The starting design is a 90-residue minibinder that lays its helices 2 and 4 against a largely helical face of its target, a DUF3077 domain-containing protein from Pseudomonas. All structures and binding effects here are predictions; none of these binders has been made or assayed.

Target sequence: MSRARPTLTTAQPFSVIGGKPLFSVNADVPAVDALEHASCLMECAARLSLTVATETAEGGEAFAVHYLAEMVKALIDSCASGAFYSEVKQ

Starting design: MLTKQDITDAIEAIKNDKKASESDKIVAVKYLELGKALFPYYDEDAKKELKEIIEALKKDFNKELLIELIKFVGKVNVPGLKRLIEEIEQ

This is the structural model for those sequences.
Amino acid sequence: MSRARPTLTTAQPFSVIGGKPLFSVNADVPAVDALEHASCLMECAARLSLTVATETAEGGEAFAVHYLAEMVKALIDSCASGAFYSEVKQ
Amino acid sequence: MLTKQDITDAIEAIKNDKKASESDKIVAVKYLELGKALFPYYDEDAKKELKEIIEALKKDFNKELLIELIKFVGKVNVPGLKRLIEEIEQ
Repeated sequence: MSRARPTLTTAQPFSVIGGKPLFSVNADVPAVDALEHASCLMECAARLSLTVATETAEGGEAFAVHYLAEMVKALIDSCASGAFYSEVKQ
Repeated sequence: MLTKQDITDAIEAIKNDKKASESDKIVAVKYLELGKALFPYYDEDAKKELKEIIEALKKDFNKELLIELIKFVGKVNVPGLKRLIEEIEQ
């Protein structure tokens, strides 16, 4: 087993409104930590999604699923970008 | 066998659906986009299950199939994220 340098996130803007991102994943976070949070957020999104699909409610649940999914995707993209960057020049 | 193009085709079919609510389409599209990001980490059983859901969604997008997609995401995407974490830490 060899040690590897930790993969770090890259800055990953998301939730673009009017041409400007409302949020961004911060760079230089250990990718393991970012993905653990993404896993938790995805679990929450799945539970809320069942409420949206089984109810006719208009409400925060649909908006919450939307933002949670965007957060999860941005975290994954940030970690994938970080992994590519650390491999250098491919 | 499931491919990233199969997922892309399903996304386009859902976007072109004129009968479903915007909330339902947003949820389905976001989860399929997440599936493309996680695609390299799906095992064969997960790929088979998603392909069956996608084929049905392309024919007739409805609430029952949306619920099936949501259940798939809660069951499979969490393990997929954990598998991604393991690969980064190798």

On helix 2, binder Lys30 forms a salt bridge with target Glu70, binder Tyr31 hydrogen-bonds to target Ser49 and the Ala45 backbone, and binder Leu34 and Leu38 cover target Met42, Val72, Lys73 and Ile76. Helix 4 runs from target Ala53 past Met42 to Leu35 and Val32, making mostly hydrophobic contacts. Each mutant is built on, and compared with, the baseline, meaning the best design so far.

## Mutant 1

G74N is predicted to improve binding. Binder Gly74, in helix 4, has no lasting contact, while the asparagine grazes target Met42 and Ala46. It may fill a small gap, though nearby contacts also rearrange, with binder Lys71 reaching target Leu50. This mutant becomes the baseline.

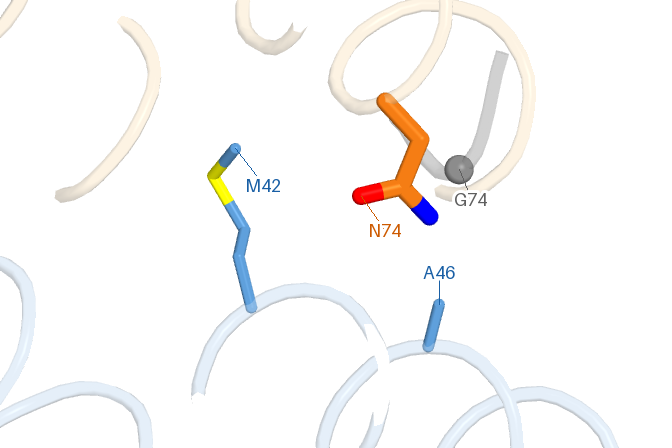
G74N beside target Met42 and Ala46, with the old side chain gray, the new one orange and target residues blue. Throughout, dashed lines are the polar contacts of just the one model drawn; only those that persist from model to model count as bonds in the text.

## Mutant 2

With I85K/E89R, computed binding goes down. Late in helix 4, binder Lys85 keeps the isoleucine's contact with target Leu35 and adds a salt bridge to target Glu36, while binder Arg89 still meets target Val32. The bridge may not repay the loss of a hydrophobic side chain, but either mutation could be responsible.

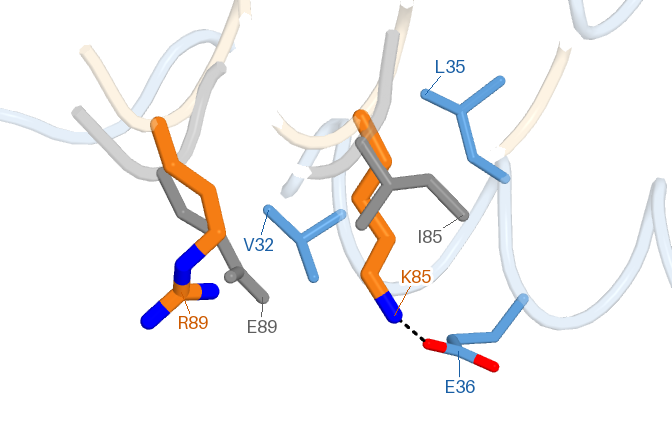
I85K/E89R with target Val32, Leu35 and Glu36.

## Mutant 3

A37D/K71W reduces predicted binding. In helix 2, binder Ala37 only brushes target Lys73 and Ile76; the aspartate pairs with that lysine but also approaches target Asp77, a like charge. Binder Trp71 touches target Leu50, as the lysine did. The binder repositions and its Val27 leaves target Ser49 and Val52, so repulsion or added bulk may be the cost.

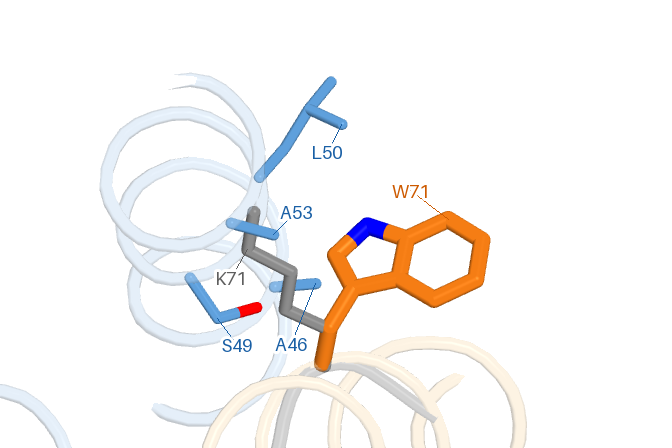
K71W with target Ala46, Ser49, Leu50 and Ala53, the old binder overlaid on the new pose.

## Mutant 4

E89Q is predicted to impair binding. The neutral glutamine rests against target Val32 just as the binder's glutamate did. Farther away, binder Lys71 loses target Leu50 while other contacts come and go, giving no clear explanation.

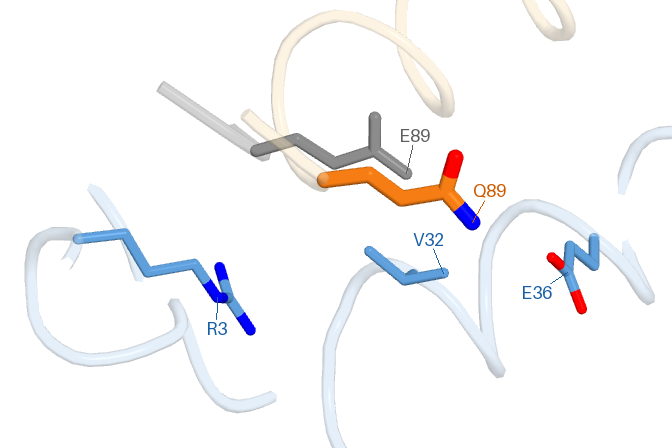
E89Q with target Arg3, Val32 and Glu36.

## Mutant 5

Computed binding goes down with E89I. Isoleucine keeps the contact with target Val32 and should suit a hydrophobic partner, yet binder Lys71 again loses target Leu50. The contacts at binder position 89 do not explain why glutamate fares better.

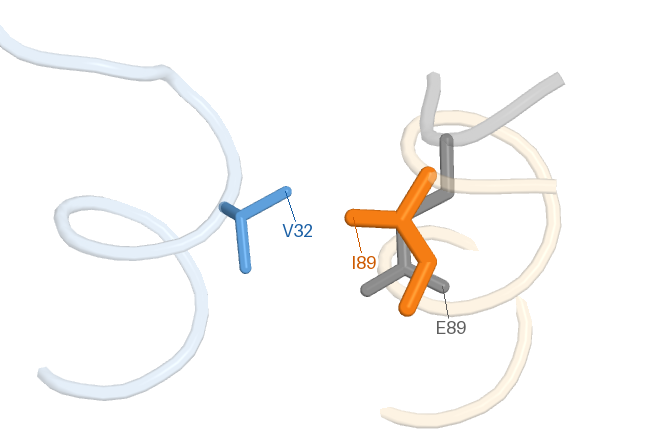
E89I with target Val32.

## Mutant 6

Predicted binding is improved by N77I. Both side chains, midway along helix 4, lie against target Met42, but isoleucine probably matches the nonpolar methionine better than an amide does. Binder Tyr31 and Leu34 also close in on that methionine. N77I joins the baseline.

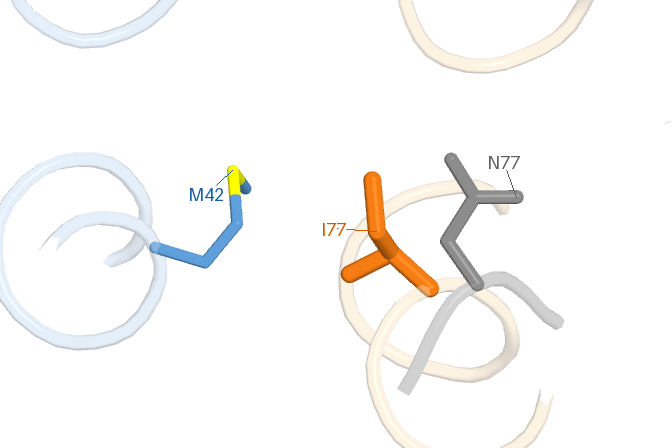
N77I with target Met42.

## Mutant 7

For K30A/I70F, computed binding goes down sharply. Binder Ala30 loses the salt bridge to target Glu70 and only skims target His66 and Ala69. Binder Phe70 keeps the isoleucine's contact with target Ser49 but not Leu50, and the binder settles differently. The missing charge pair and the bulkier ring are both plausible causes.

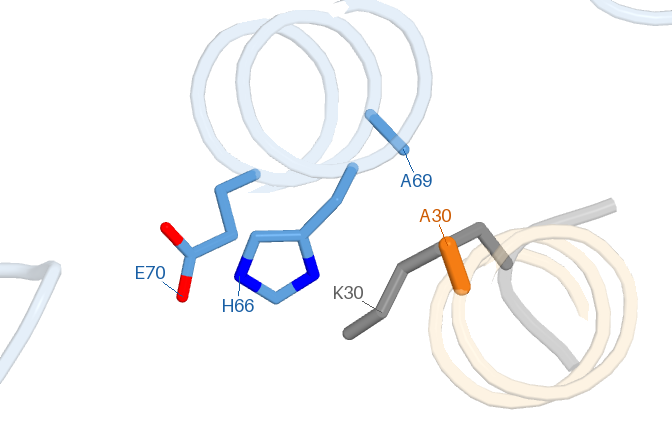
K30A with target His66, Ala69 and Glu70.

## Mutant 8

S21K leaves predicted binding reduced. This binder loop position trades a glancing contact with target Glu58 for one with target Glu55. No salt bridge forms despite the nearby acids, and these faint contacts do not account for the drop.

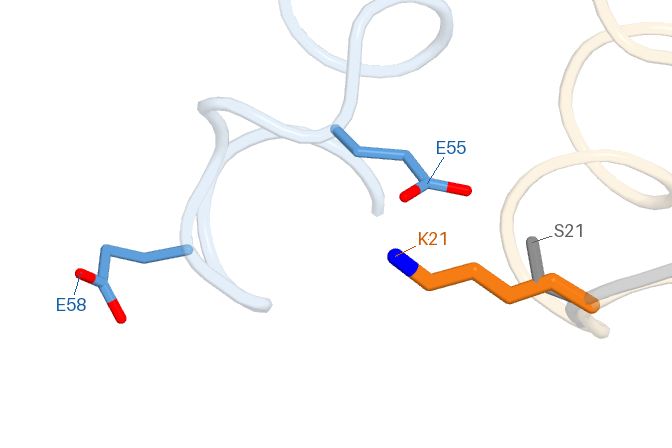
S21K with target Glu55 and Glu58.

## Mutant 9

L38E/I85V is predicted to impair binding severely, and the complex cannot be modelled reliably. In the baseline, binder Leu38 covers target Ile76, and binder Ile85 covers target Val32 and Leu35. A charge forced against Ile76 is a likely problem, though the shorter valine may contribute.

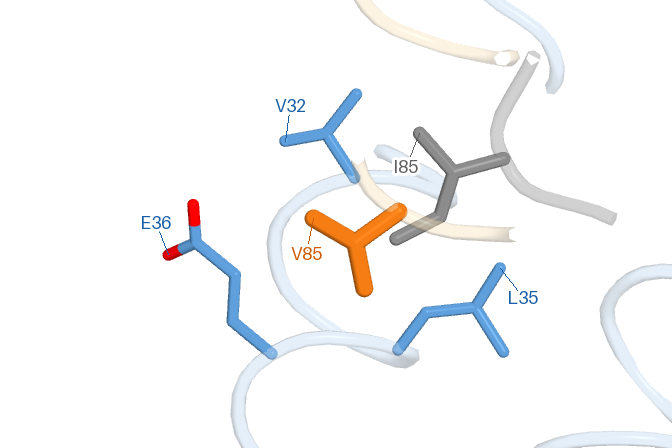
I85V with target Val32, Leu35 and Glu36.

## Mutant 10

With V27F/Y41M, predicted binding is greatly reduced. In helix 2, binder Phe27 keeps the valine's contacts with target Val52 and Val65 but exchanges target Ser49 for Ala62. Binder Lys63 loses its hydrogen bonds to the target backbone, suggesting that the ring crowds this end. Binder position 41 stays off the target, although it could affect the fold.

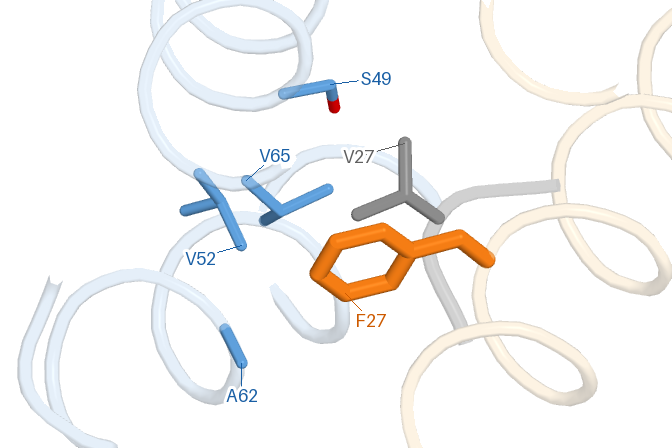
V27F with target Ser49, Val52, Ala62 and Val65.

## Mutant 11

Computed binding goes up with Y31N/I67T. Binder Asn31 keeps the hydrogen bond to target Ser49 but gives up the tyrosine's contacts with target Met42 and Ala45. Binder Thr67 only brushes target Leu50, Ala53 and Thr54, where isoleucine sat against Thr54. Smaller side chains may let the helices seat better, but the contacts show no clear cause. Both mutations enter the baseline.

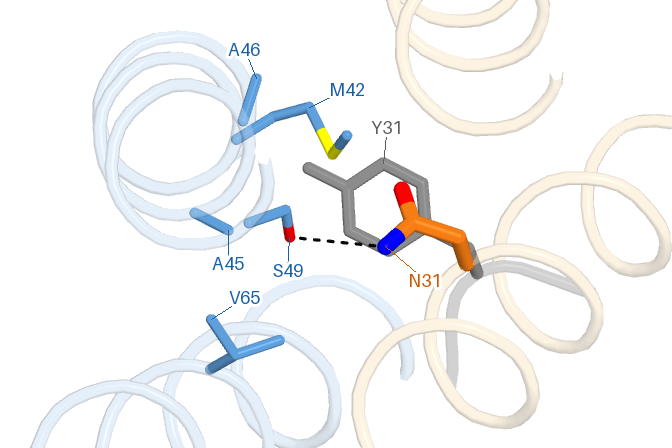
Y31N with target Met42, Ala45, Ala46, Ser49 and Val65.

## Mutant 12

T3I/L34I/F39M/E87L leaves predicted binding essentially unchanged. Binder Ile34 meets target Met42, Ala69 and Val72 just as leucine does, so this hydrophobic patch appears to accept either shape. The other mutated positions make no lasting target contact before or after. The baseline stands.

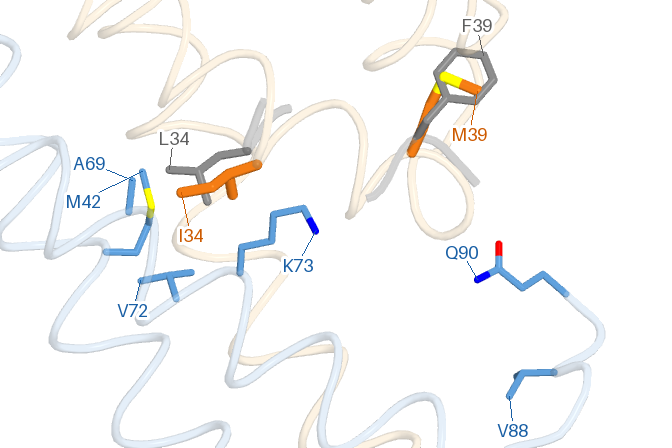
L34I/F39M with target Met42, Ala69, Val72, Lys73, Val88 and Gln90.

## Mutant 13

V73M/I77Y makes little difference to computed binding, and is not kept. Binder Met73 loses the valine's faint touch on target Met42, while binder Tyr77 takes over the isoleucine's contact with it. An aromatic ring seems able to supply the nonpolar surface needed there.

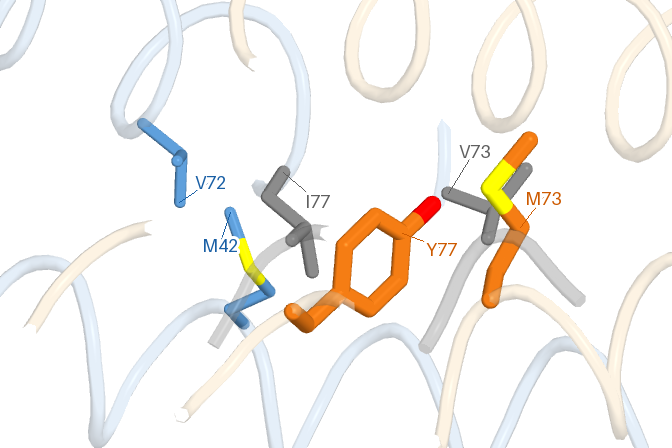
V73M/I77Y with target Met42 and Val72.

## Mutant 14

Predicted binding is about the same with D24V. Early in helix 2, aspartate and valine both just graze target Val52, so removing the charge creates no new packing. The baseline keeps Asp24.

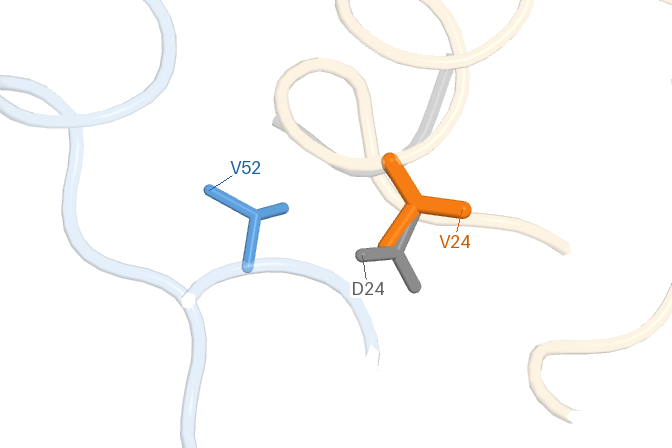
D24V with target Val52.

## Mutant 15

D24L/V78L/P79N/L84F is predicted to improve binding. Binder Leu24 reaches target Val52 properly, and binder Leu78 meets target Ser39, Met42 and Glu43, where valine had no lasting contact. Binder Phe84 keeps the leucine's contact with target Leu35 and extends to target Cys79, Ala80 and Ala83. Binder position 79 stays off the target. Wider hydrophobic coverage probably helps, though no single mutation can be credited. All four pass into the baseline.

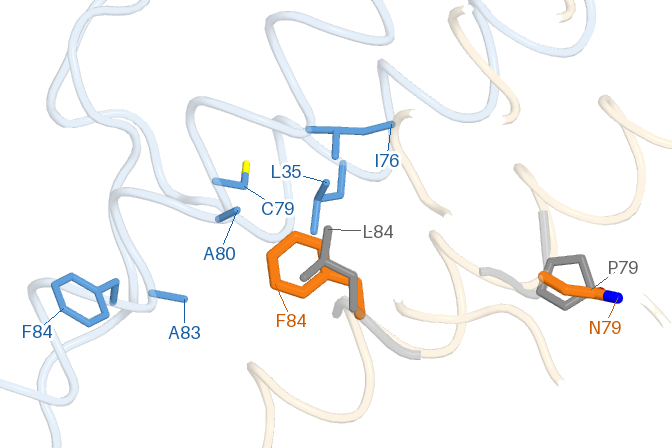
P79N/L84F with target Leu35, Ile76, Cys79, Ala80, Ala83 and Phe84.

## Mutant 16

Computed binding goes down steeply with K30I/T67N/I77P/E89L, and no trustworthy complex emerges. The replaced binder residues had met target Glu70, Leu50, Met42 and Val32, respectively. Isoleucine cannot form the salt bridge to Glu70, and proline is likely to disrupt helix 4, but the effects cannot be separated.

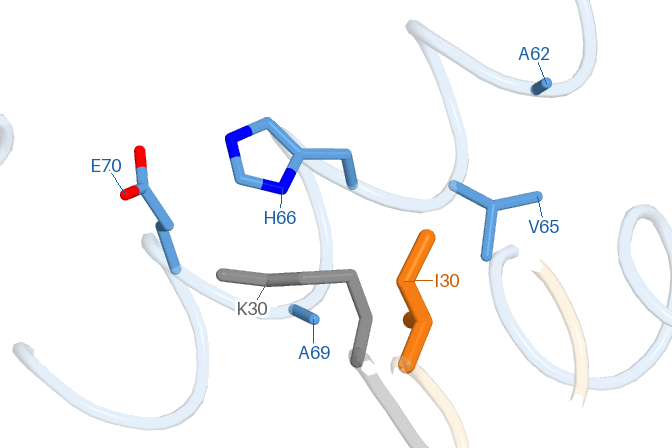
K30I with target Ala62, Val65, His66, Ala69 and Glu70.

## Mutant 17

S23K has no clear effect on predicted binding. Early in helix 2, the serine skims target Val52, Glu58, Gly59 and Ala62. The lysine lies against Ala62 without pairing with Glu58, so its charge appears to go unused. It is not kept.

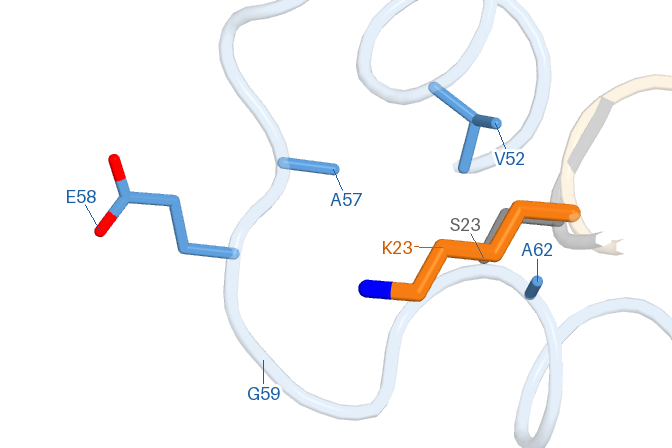
S23K with target Val52, Ala57, Glu58, Gly59 and Ala62.

## Mutant 18

With L81I, computed binding holds roughly level. The isoleucine in helix 4 retains the leucine's contacts with target Ala38, Ser39 and Ile76 and adds target Leu35. Either isomer seems to fill this site, and the baseline keeps leucine.

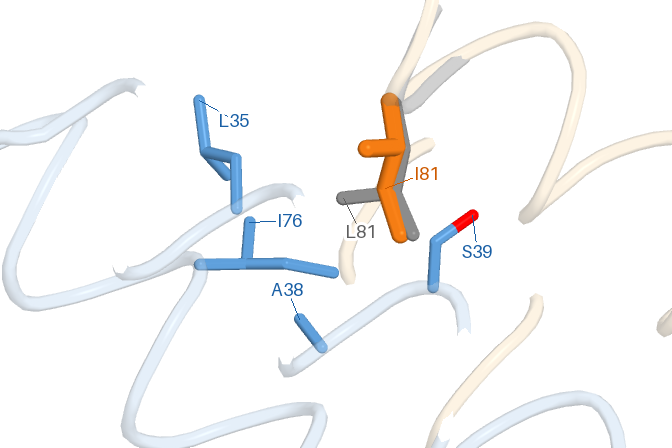
L81I with target Leu35, Ala38, Ser39 and Ile76.

## Mutant 19

Predicted binding is improved with E33W/I88L. Binder Glu33, in helix 2, has no lasting contact, whereas tryptophan spreads over target Ala69, Glu70 and Lys73. Binder Leu88 adds target Ala31 to the isoleucine's contacts with target Thr7 and Val32. The added surface, and perhaps removing an acid near target Glu70, may outweigh the lost hydrogen bond between binder Asn31 and target Ser49. Both mutations are kept.

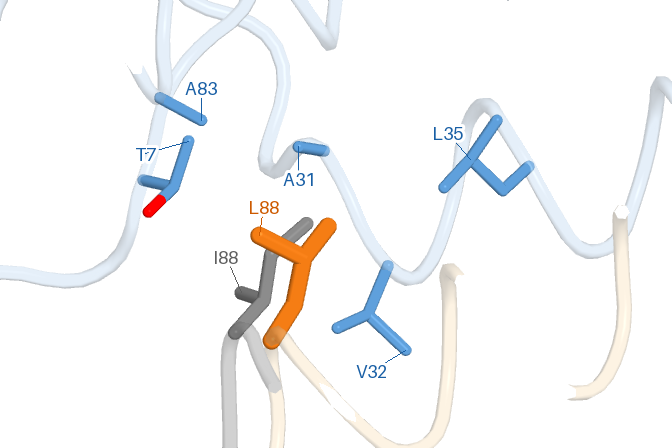
I88L with target Thr7, Ala31, Val32, Leu35 and Ala83.

## The resulting design and what the target favors

Mutant 19 is the best design overall, with a confidently modelled interface and predicted binding far above that of the start. It carries D24L/Y31N/E33W/I67T/G74N/N77I/V78L/P79N/L84F/I88L.

Final design: MLTKQDITDAIEAIKNDKKASESLKIVAVKNLWLGKALFPYYDEDAKKELKEIIEALKKDFNKELLTELIKFVNKVILNGLKRFIEELEQ

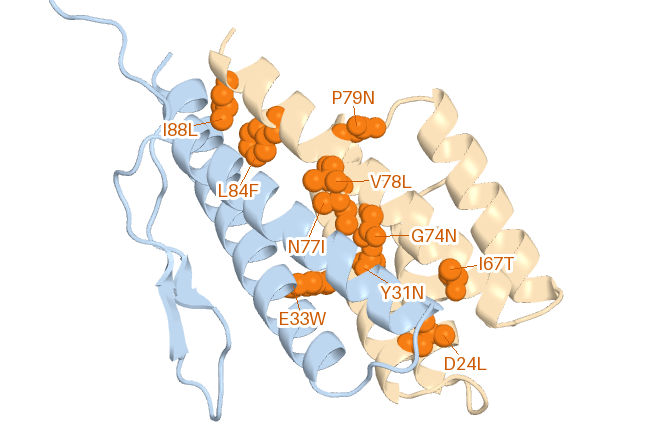
The final complex, with the target pale blue, the binder pale orange and side chains that differ from the start as orange spheres.

The predictions favor broad hydrophobic coverage from both helices. On helix 4, binder positions 77, 78 and 81 need nonpolar side chains around target Met42, with isoleucine beating asparagine at 77. Binder Phe84, Ile85 and Leu88 continue the strip over target Leu35, Ala80 and Val32. Polar Asn74 is preferred to glycine and ends up hydrogen-bonded to target Ser49.

On helix 2, the favored pattern is a compact valine at 27, lysine at 30 paired with target Glu70, leucine or isoleucine at 34, and leucine at 38 against target Ile76. Leu24, Trp33 and the smaller polar residues at binder positions 31 and 67 all belong to improved mutants, though none was tried alone.

The predictions argue against losing binder Lys30, placing a charge at 38, putting phenylalanine at 27 or 70, or inserting proline at 77, although all of these come from combined mutations. They also favor leaving binder Ser21 and Glu89 alone, the latter despite its closeness to target Glu36 in the final model. Extra charge pairs are no guarantee: both mutants that add a salt bridge are predicted to bind less well.